# An antibody against an ArsR family transcriptional regulator

How does an antibody hold a surface where greasy side chains lie beside charges and exposed backbone? It has to cover the hydrocarbon while leaving the polar groups with water or a new partner. That was the problem posed by this ArsR family transcriptional regulator from Nitrososphaerota. All structures and binding outcomes here were computed, not measured.

The target sequence: MSANHGQLVFTRFNHTEIAILTLLVKKSLHVRALRRELADNGAVSKHLKHLEELDLIKREKIKGRIINILTPKGRQVAKTFKILVV

The starting antibody Fv: VH: QVQLVQSGAEVKKPGSSVKVSCKASGYTFKNHLTHWVRQAPGQGLEWIGYIFALINSIEYNQKFKDKATITADESTNTAYMELSSLRSEDTAVYYCARLDLDVAYWGQGTLVTVSS VL: DIQMTQSPSTLSASVGDRVTITCSASSSKGLLHWYQQKPGKAPKLLIYTASNLASGVPARFSGSGSGTEFTLTISSLQPDDFATYYCHQWGLYSSTFGQGTKVEVK

Numbering ran sequentially along each chain, with antibody residues marked heavy or light. At the outset, heavy F52 and I55 lay against target V77 and F81, heavy E59 formed a salt bridge with target R12, and CDR-L3 reached from there to target L84. At each step, a script made substitutions in the best design so far, which we'll call the template.

## The CDR-H2 loop

Step 1, heavy N56S, produced essentially unaltered predicted binding. The asparagine had only grazed target V9, F10 and T11, while serine settled against L8 and V9. This small polar exchange apparently mattered little, and it was not kept.

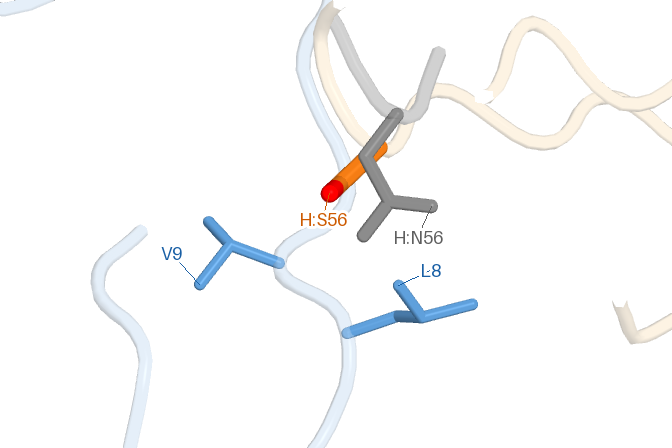
Heavy N56S beside target L8 and V9, with the old side chain gray, the new one orange and target residues blue. Each close-up shows one of several predicted models, with close polar atoms joined by dashes; some don't hold up in repeat predictions, and the text doesn't count them.

After heavy F52Y/L54F, in step 2, modelled binding was far weaker. Tyrosine kept the old contacts and added a hydrogen bond to target T80, while phenylalanine added contact with V77. Despite further new hydrogen bonds elsewhere, heavy N31 lost target Q76 and heavy L33 lost T80. The bulkier pair may have unseated CDR-H1, and it was dropped.

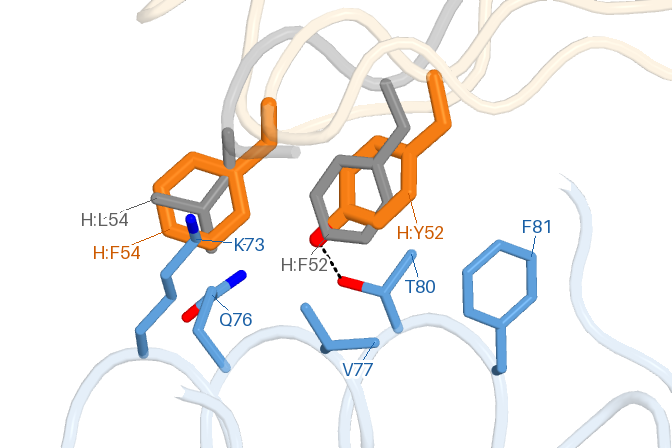
Heavy F52Y/L54F with target K73, Q76, V77, T80 and F81.

## The hydrophobic patch around target F81 and L84

In step 3, the predicted affinity of light W90L came out ahead of the template's. Tryptophan had touched target I83 and L84, whereas leucine touched only L84; elsewhere, heavy N56 picked up target L8. Perhaps leucine fitted this aliphatic surface more comfortably, though the contacts offered no clear explanation. This became the template.

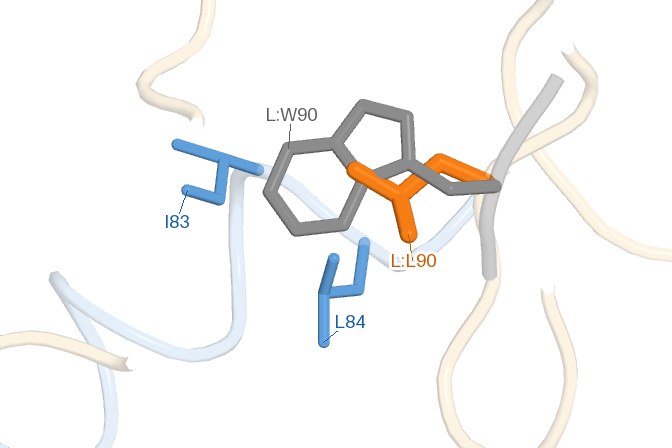
Light W90L with target I83 and L84.

Introducing heavy L33T/light L92V in step 4 sharply decreased the computed affinity. Heavy L33, in CDR-H1, had rested on target T80 and L84, which the shorter, more polar threonine scarcely reached. Light V92 kept target I18 and F81, adding packing and a backbone hydrogen bond with L84. Lost hydrophobic cover in CDR-H1 was a plausible cause, but neither substitution was tested alone. Both were discarded.

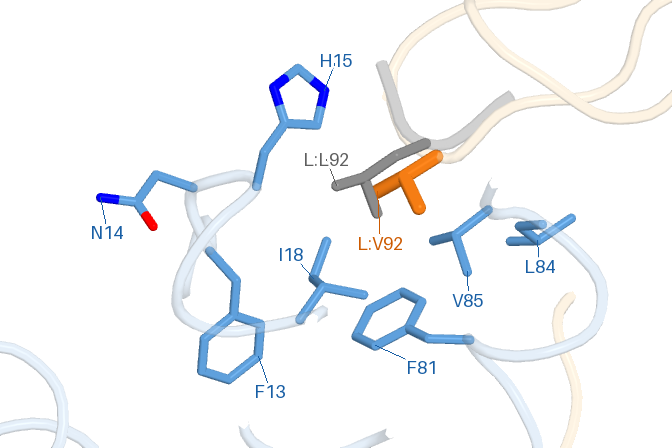
Light L92V with target I18, F81, L84 and their neighbours.

After step 5, heavy Y50F/I55A, the expected affinity was about the same. Phenylalanine met target L84 as tyrosine had, and alanine still reached target F13, V77 and F81. Heavy L54 also gained target V77, possibly offsetting the lost bulk. The template stayed as it was.

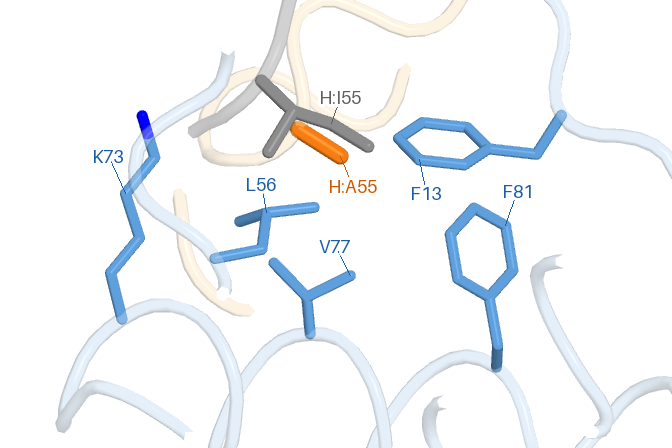
Heavy I55A with target F13, V77 and F81.

Step 6, light L90V/Y93L, produced weaker predicted binding. Valine largely withdrew from target L84. Light Y93 had lain against target R12, F13 and H15 and hydrogen-bonded to the backbone of F13 and N14, but leucine merely brushed F13. Either loss could have mattered, and the pair was set aside.

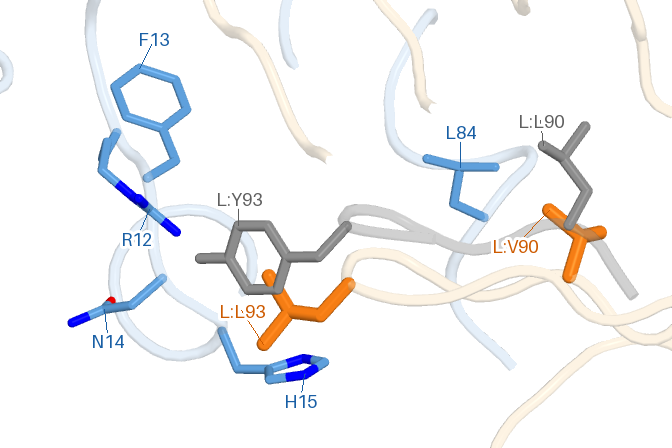
Light L90V/Y93L with target R12, F13, N14, H15 and L84.

## The loop leading to target F13

Modelled binding after step 7, heavy I55L/light G91Q, was much the same. Leucine kept the isoleucine's partners and added target F10, while glutamine, like glycine, hardly met target L84. The pose shifted, and light Y93 lost its packing on target F13 and its hydrogen bond to N14. Gains and losses may have cancelled, and the template stood.

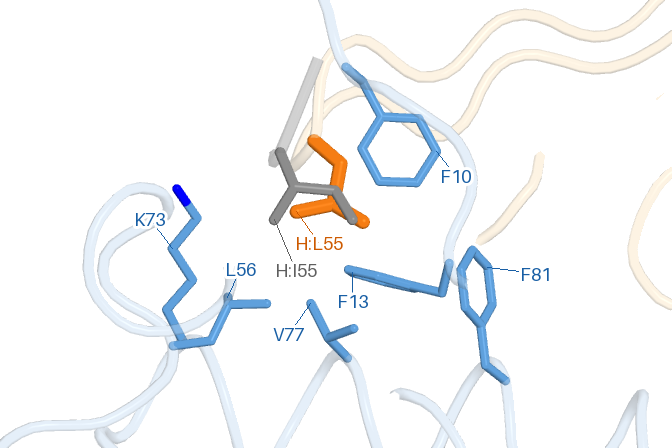
Heavy I55L with target F10, F13, V77 and F81.

Step 8 was heavy I55Y, and predicted binding deteriorated greatly. Isoleucine had nestled among target F13, V77 and F81, but the tyrosine variant could not be placed reliably. A large ring probably overfilled that space, although no contacts could confirm it. It was rejected.

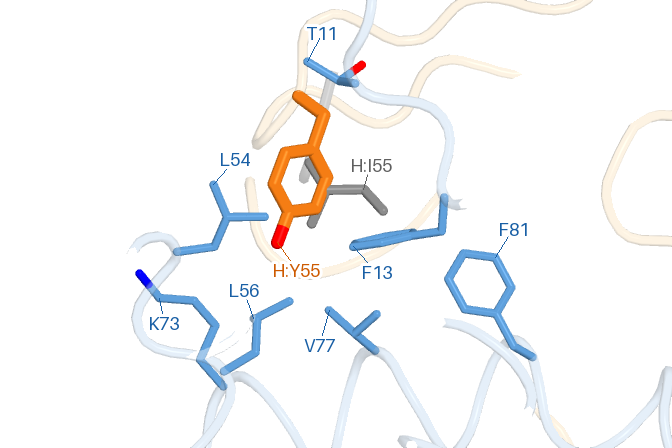
Heavy I55Y with target F13, V77, F81 and surrounding residues.

In step 9, the computed affinity of heavy N56Q came out roughly even with the template's. Asparagine had leaned on target L8, whereas glutamine only skimmed L8 through T11. As with serine, the position seemed tolerant of polar replacements. Nothing was carried forward.

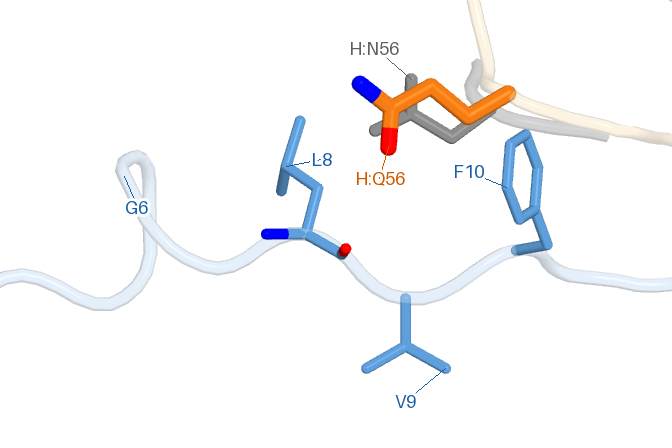
Heavy N56Q with target G6, L8, V9 and F10.

Introducing heavy I58H in step 10 left the predicted affinity practically unchanged. A glancing contact with target L8 gave way to packing against F10. Touching this part of the loop apparently earned little, so isoleucine stayed.

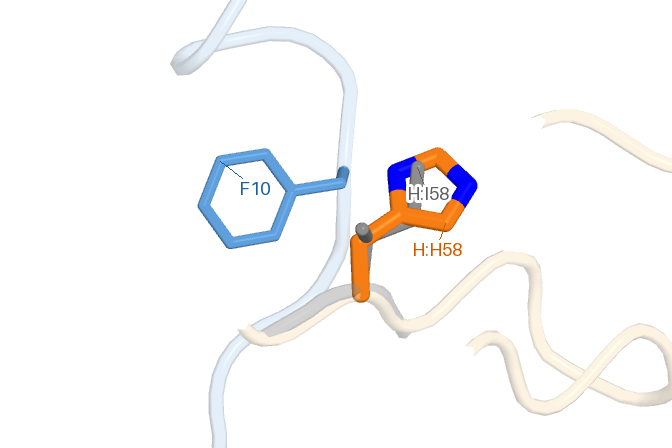
Heavy I58H beside target F10, with the old binder laid onto the new pose.

After light Y93L alone, in step 11, the expected affinity was lower. Once again, packing along target R12, F13 and H15 and the backbone hydrogen bonds dwindled to a faint touch on F13. Leucine offered neither a broad ring nor a hydroxyl, which could also have accounted for step 6. Tyrosine was retained.

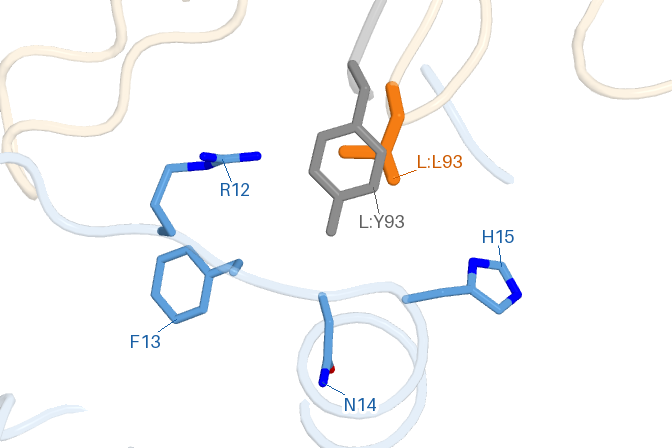
Light Y93L with target R12, F13, N14 and H15.

What heavy I55W/light L92Y produced in step 12 was far weaker predicted binding. The original side chains had both contacted target F81, with light L92 also against I18; the variant had no trustworthy pose. Crowding at heavy 55 would have echoed step 8, though light Y92 might have shared the blame. Neither was kept.

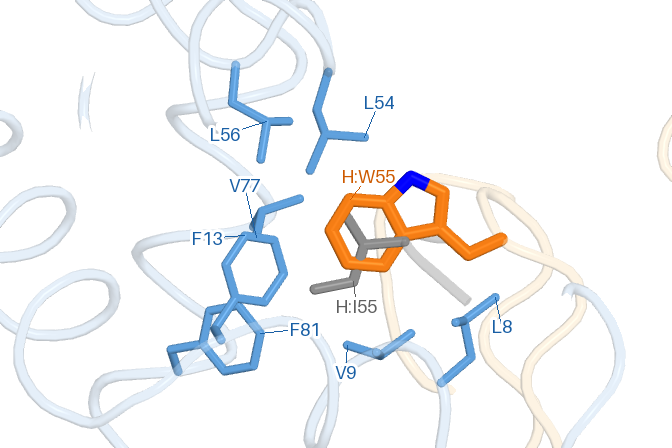
Heavy I55W with target F13, V77, F81 and nearby residues.

Modelled binding after step 13, heavy N56S/S57Y, was stronger. Heavy S57 had hydrogen-bonded to the backbone of target T11. Tyrosine instead bonded to the backbone of F13 and packed against R12, F13 and F81. Heavy S56 let go of target L8, while contact with target N14 passed from light Y93 to light L92. Since heavy N56S alone had been neutral earlier, tyrosine was the likelier contributor, plausibly by serving both aromatic and polar neighbours. Both substitutions entered the template.

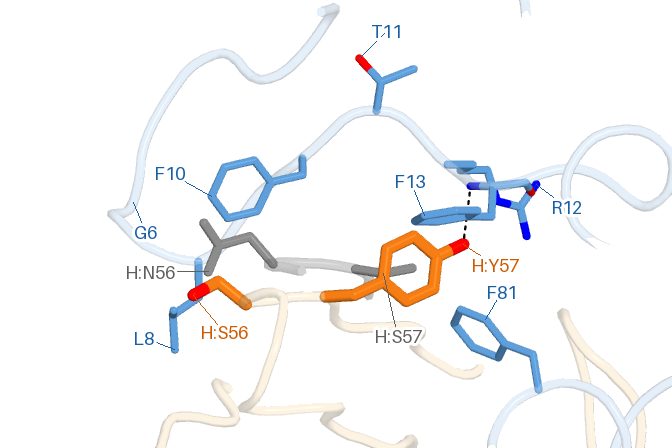
Heavy N56S/S57Y with target L8, F10, T11, R12, F13 and F81.

## The target's C-terminal helix and tail

With heavy I55L/light L31R, in step 14, predicted binding improved over the template. Heavy L55 kept target F13, V77 and F81. In CDR-L1, arginine preserved the leucine's contact with target V86 and added hydrogen bonds to the backbone of K82, I83 and V85, although heavy L101 lost target I83. Carbonyls exposed at a helix end are natural partners for arginine, making it the more plausible source of the gain, but it was never tested alone. The pair was carried forward.

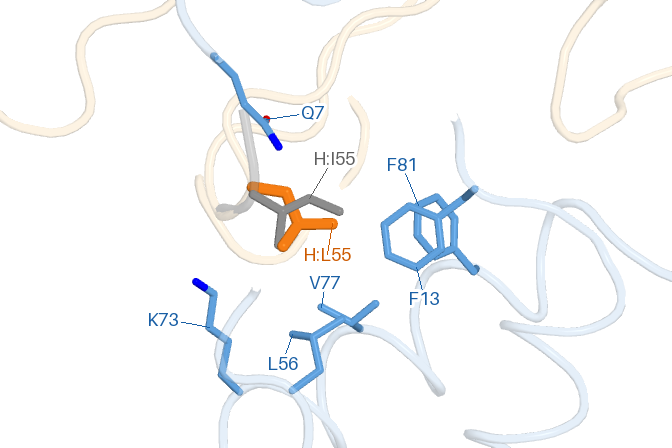
Heavy I55L among target F13, L56, K73, V77 and F81.

In step 15, the computed affinity of heavy N31D/light L92I came out behind. Aspartate retained the backbone-mediated hydrogen bonds to target Q76 and T80. Light I92 gained packing on target L84 and V85 but lost N14, H15 and the backbone hydrogen bond with L84. Either the altered branching or the new charge could have been responsible, and the template was left alone.

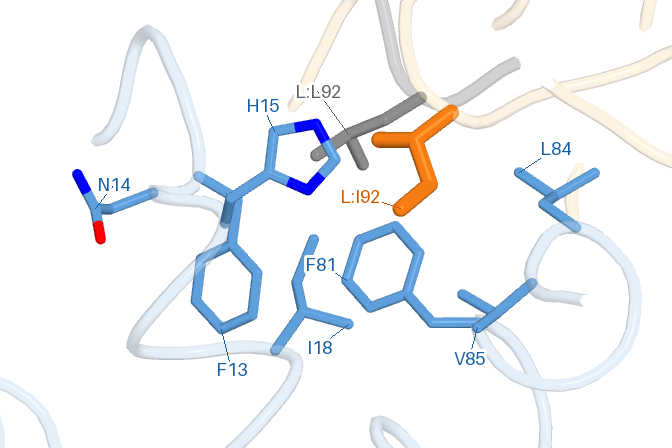
Light L92I with target N14, H15, I18, F81, L84 and V85.

## The whole interface

The best design was the template from step 14, combining heavy N56S/S57Y/I55L with light L31R/W90L. It was predicted to bind far better than the starting antibody, with a confidently modelled interface.

Its sequence: VH: QVQLVQSGAEVKKPGSSVKVSCKASGYTFKNHLTHWVRQAPGQGLEWIGYIFALLSYIEYNQKFKDKATITADESTNTAYMELSSLRSEDTAVYYCARLDLDVAYWGQGTLVTVSS VL: DIQMTQSPSTLSASVGDRVTITCSASSSKGRLHWYQQKPGKAPKLLIYTASNLASGVPARFSGSGSGTEFTLTISSLQPDDFATYYCHQLGLYSSTFGQGTKVEVK

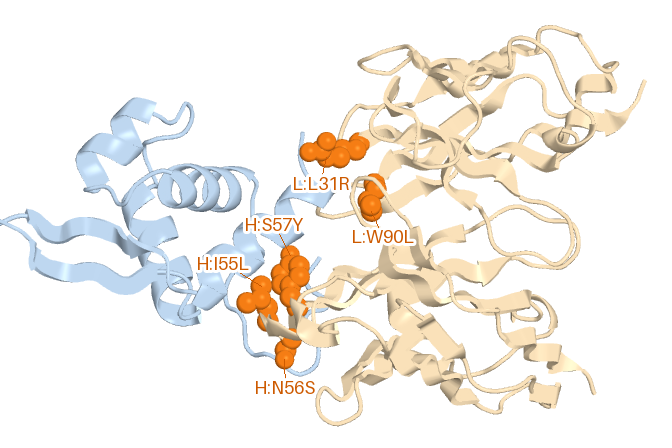
The whole final complex, with the target pale blue, the binder pale orange and side chains that differ from the start as orange spheres.

So what did this target want? The predictions favored hydrophobic cover over target V77, T80, F81 and L84, supplied by heavy L33 and F52, a modest aliphatic residue at heavy 55, and leucines at light 90 and 92. Around that core, they favored tyrosines at heavy 57 and light 93 beside target F13, and probably arginine at light 31 for the helix end. Heavy E59 remained paired with target R12, though it was never varied, while changes at heavy 56 and 58 alone made little difference.

The predictions argued against large aromatics at heavy 55 and against trading light Y93 for leucine. Less certainly, because the substitutions came in pairs, they also discouraged shortening heavy L33, enlarging heavy F52 and L54 together, and replacing light L92.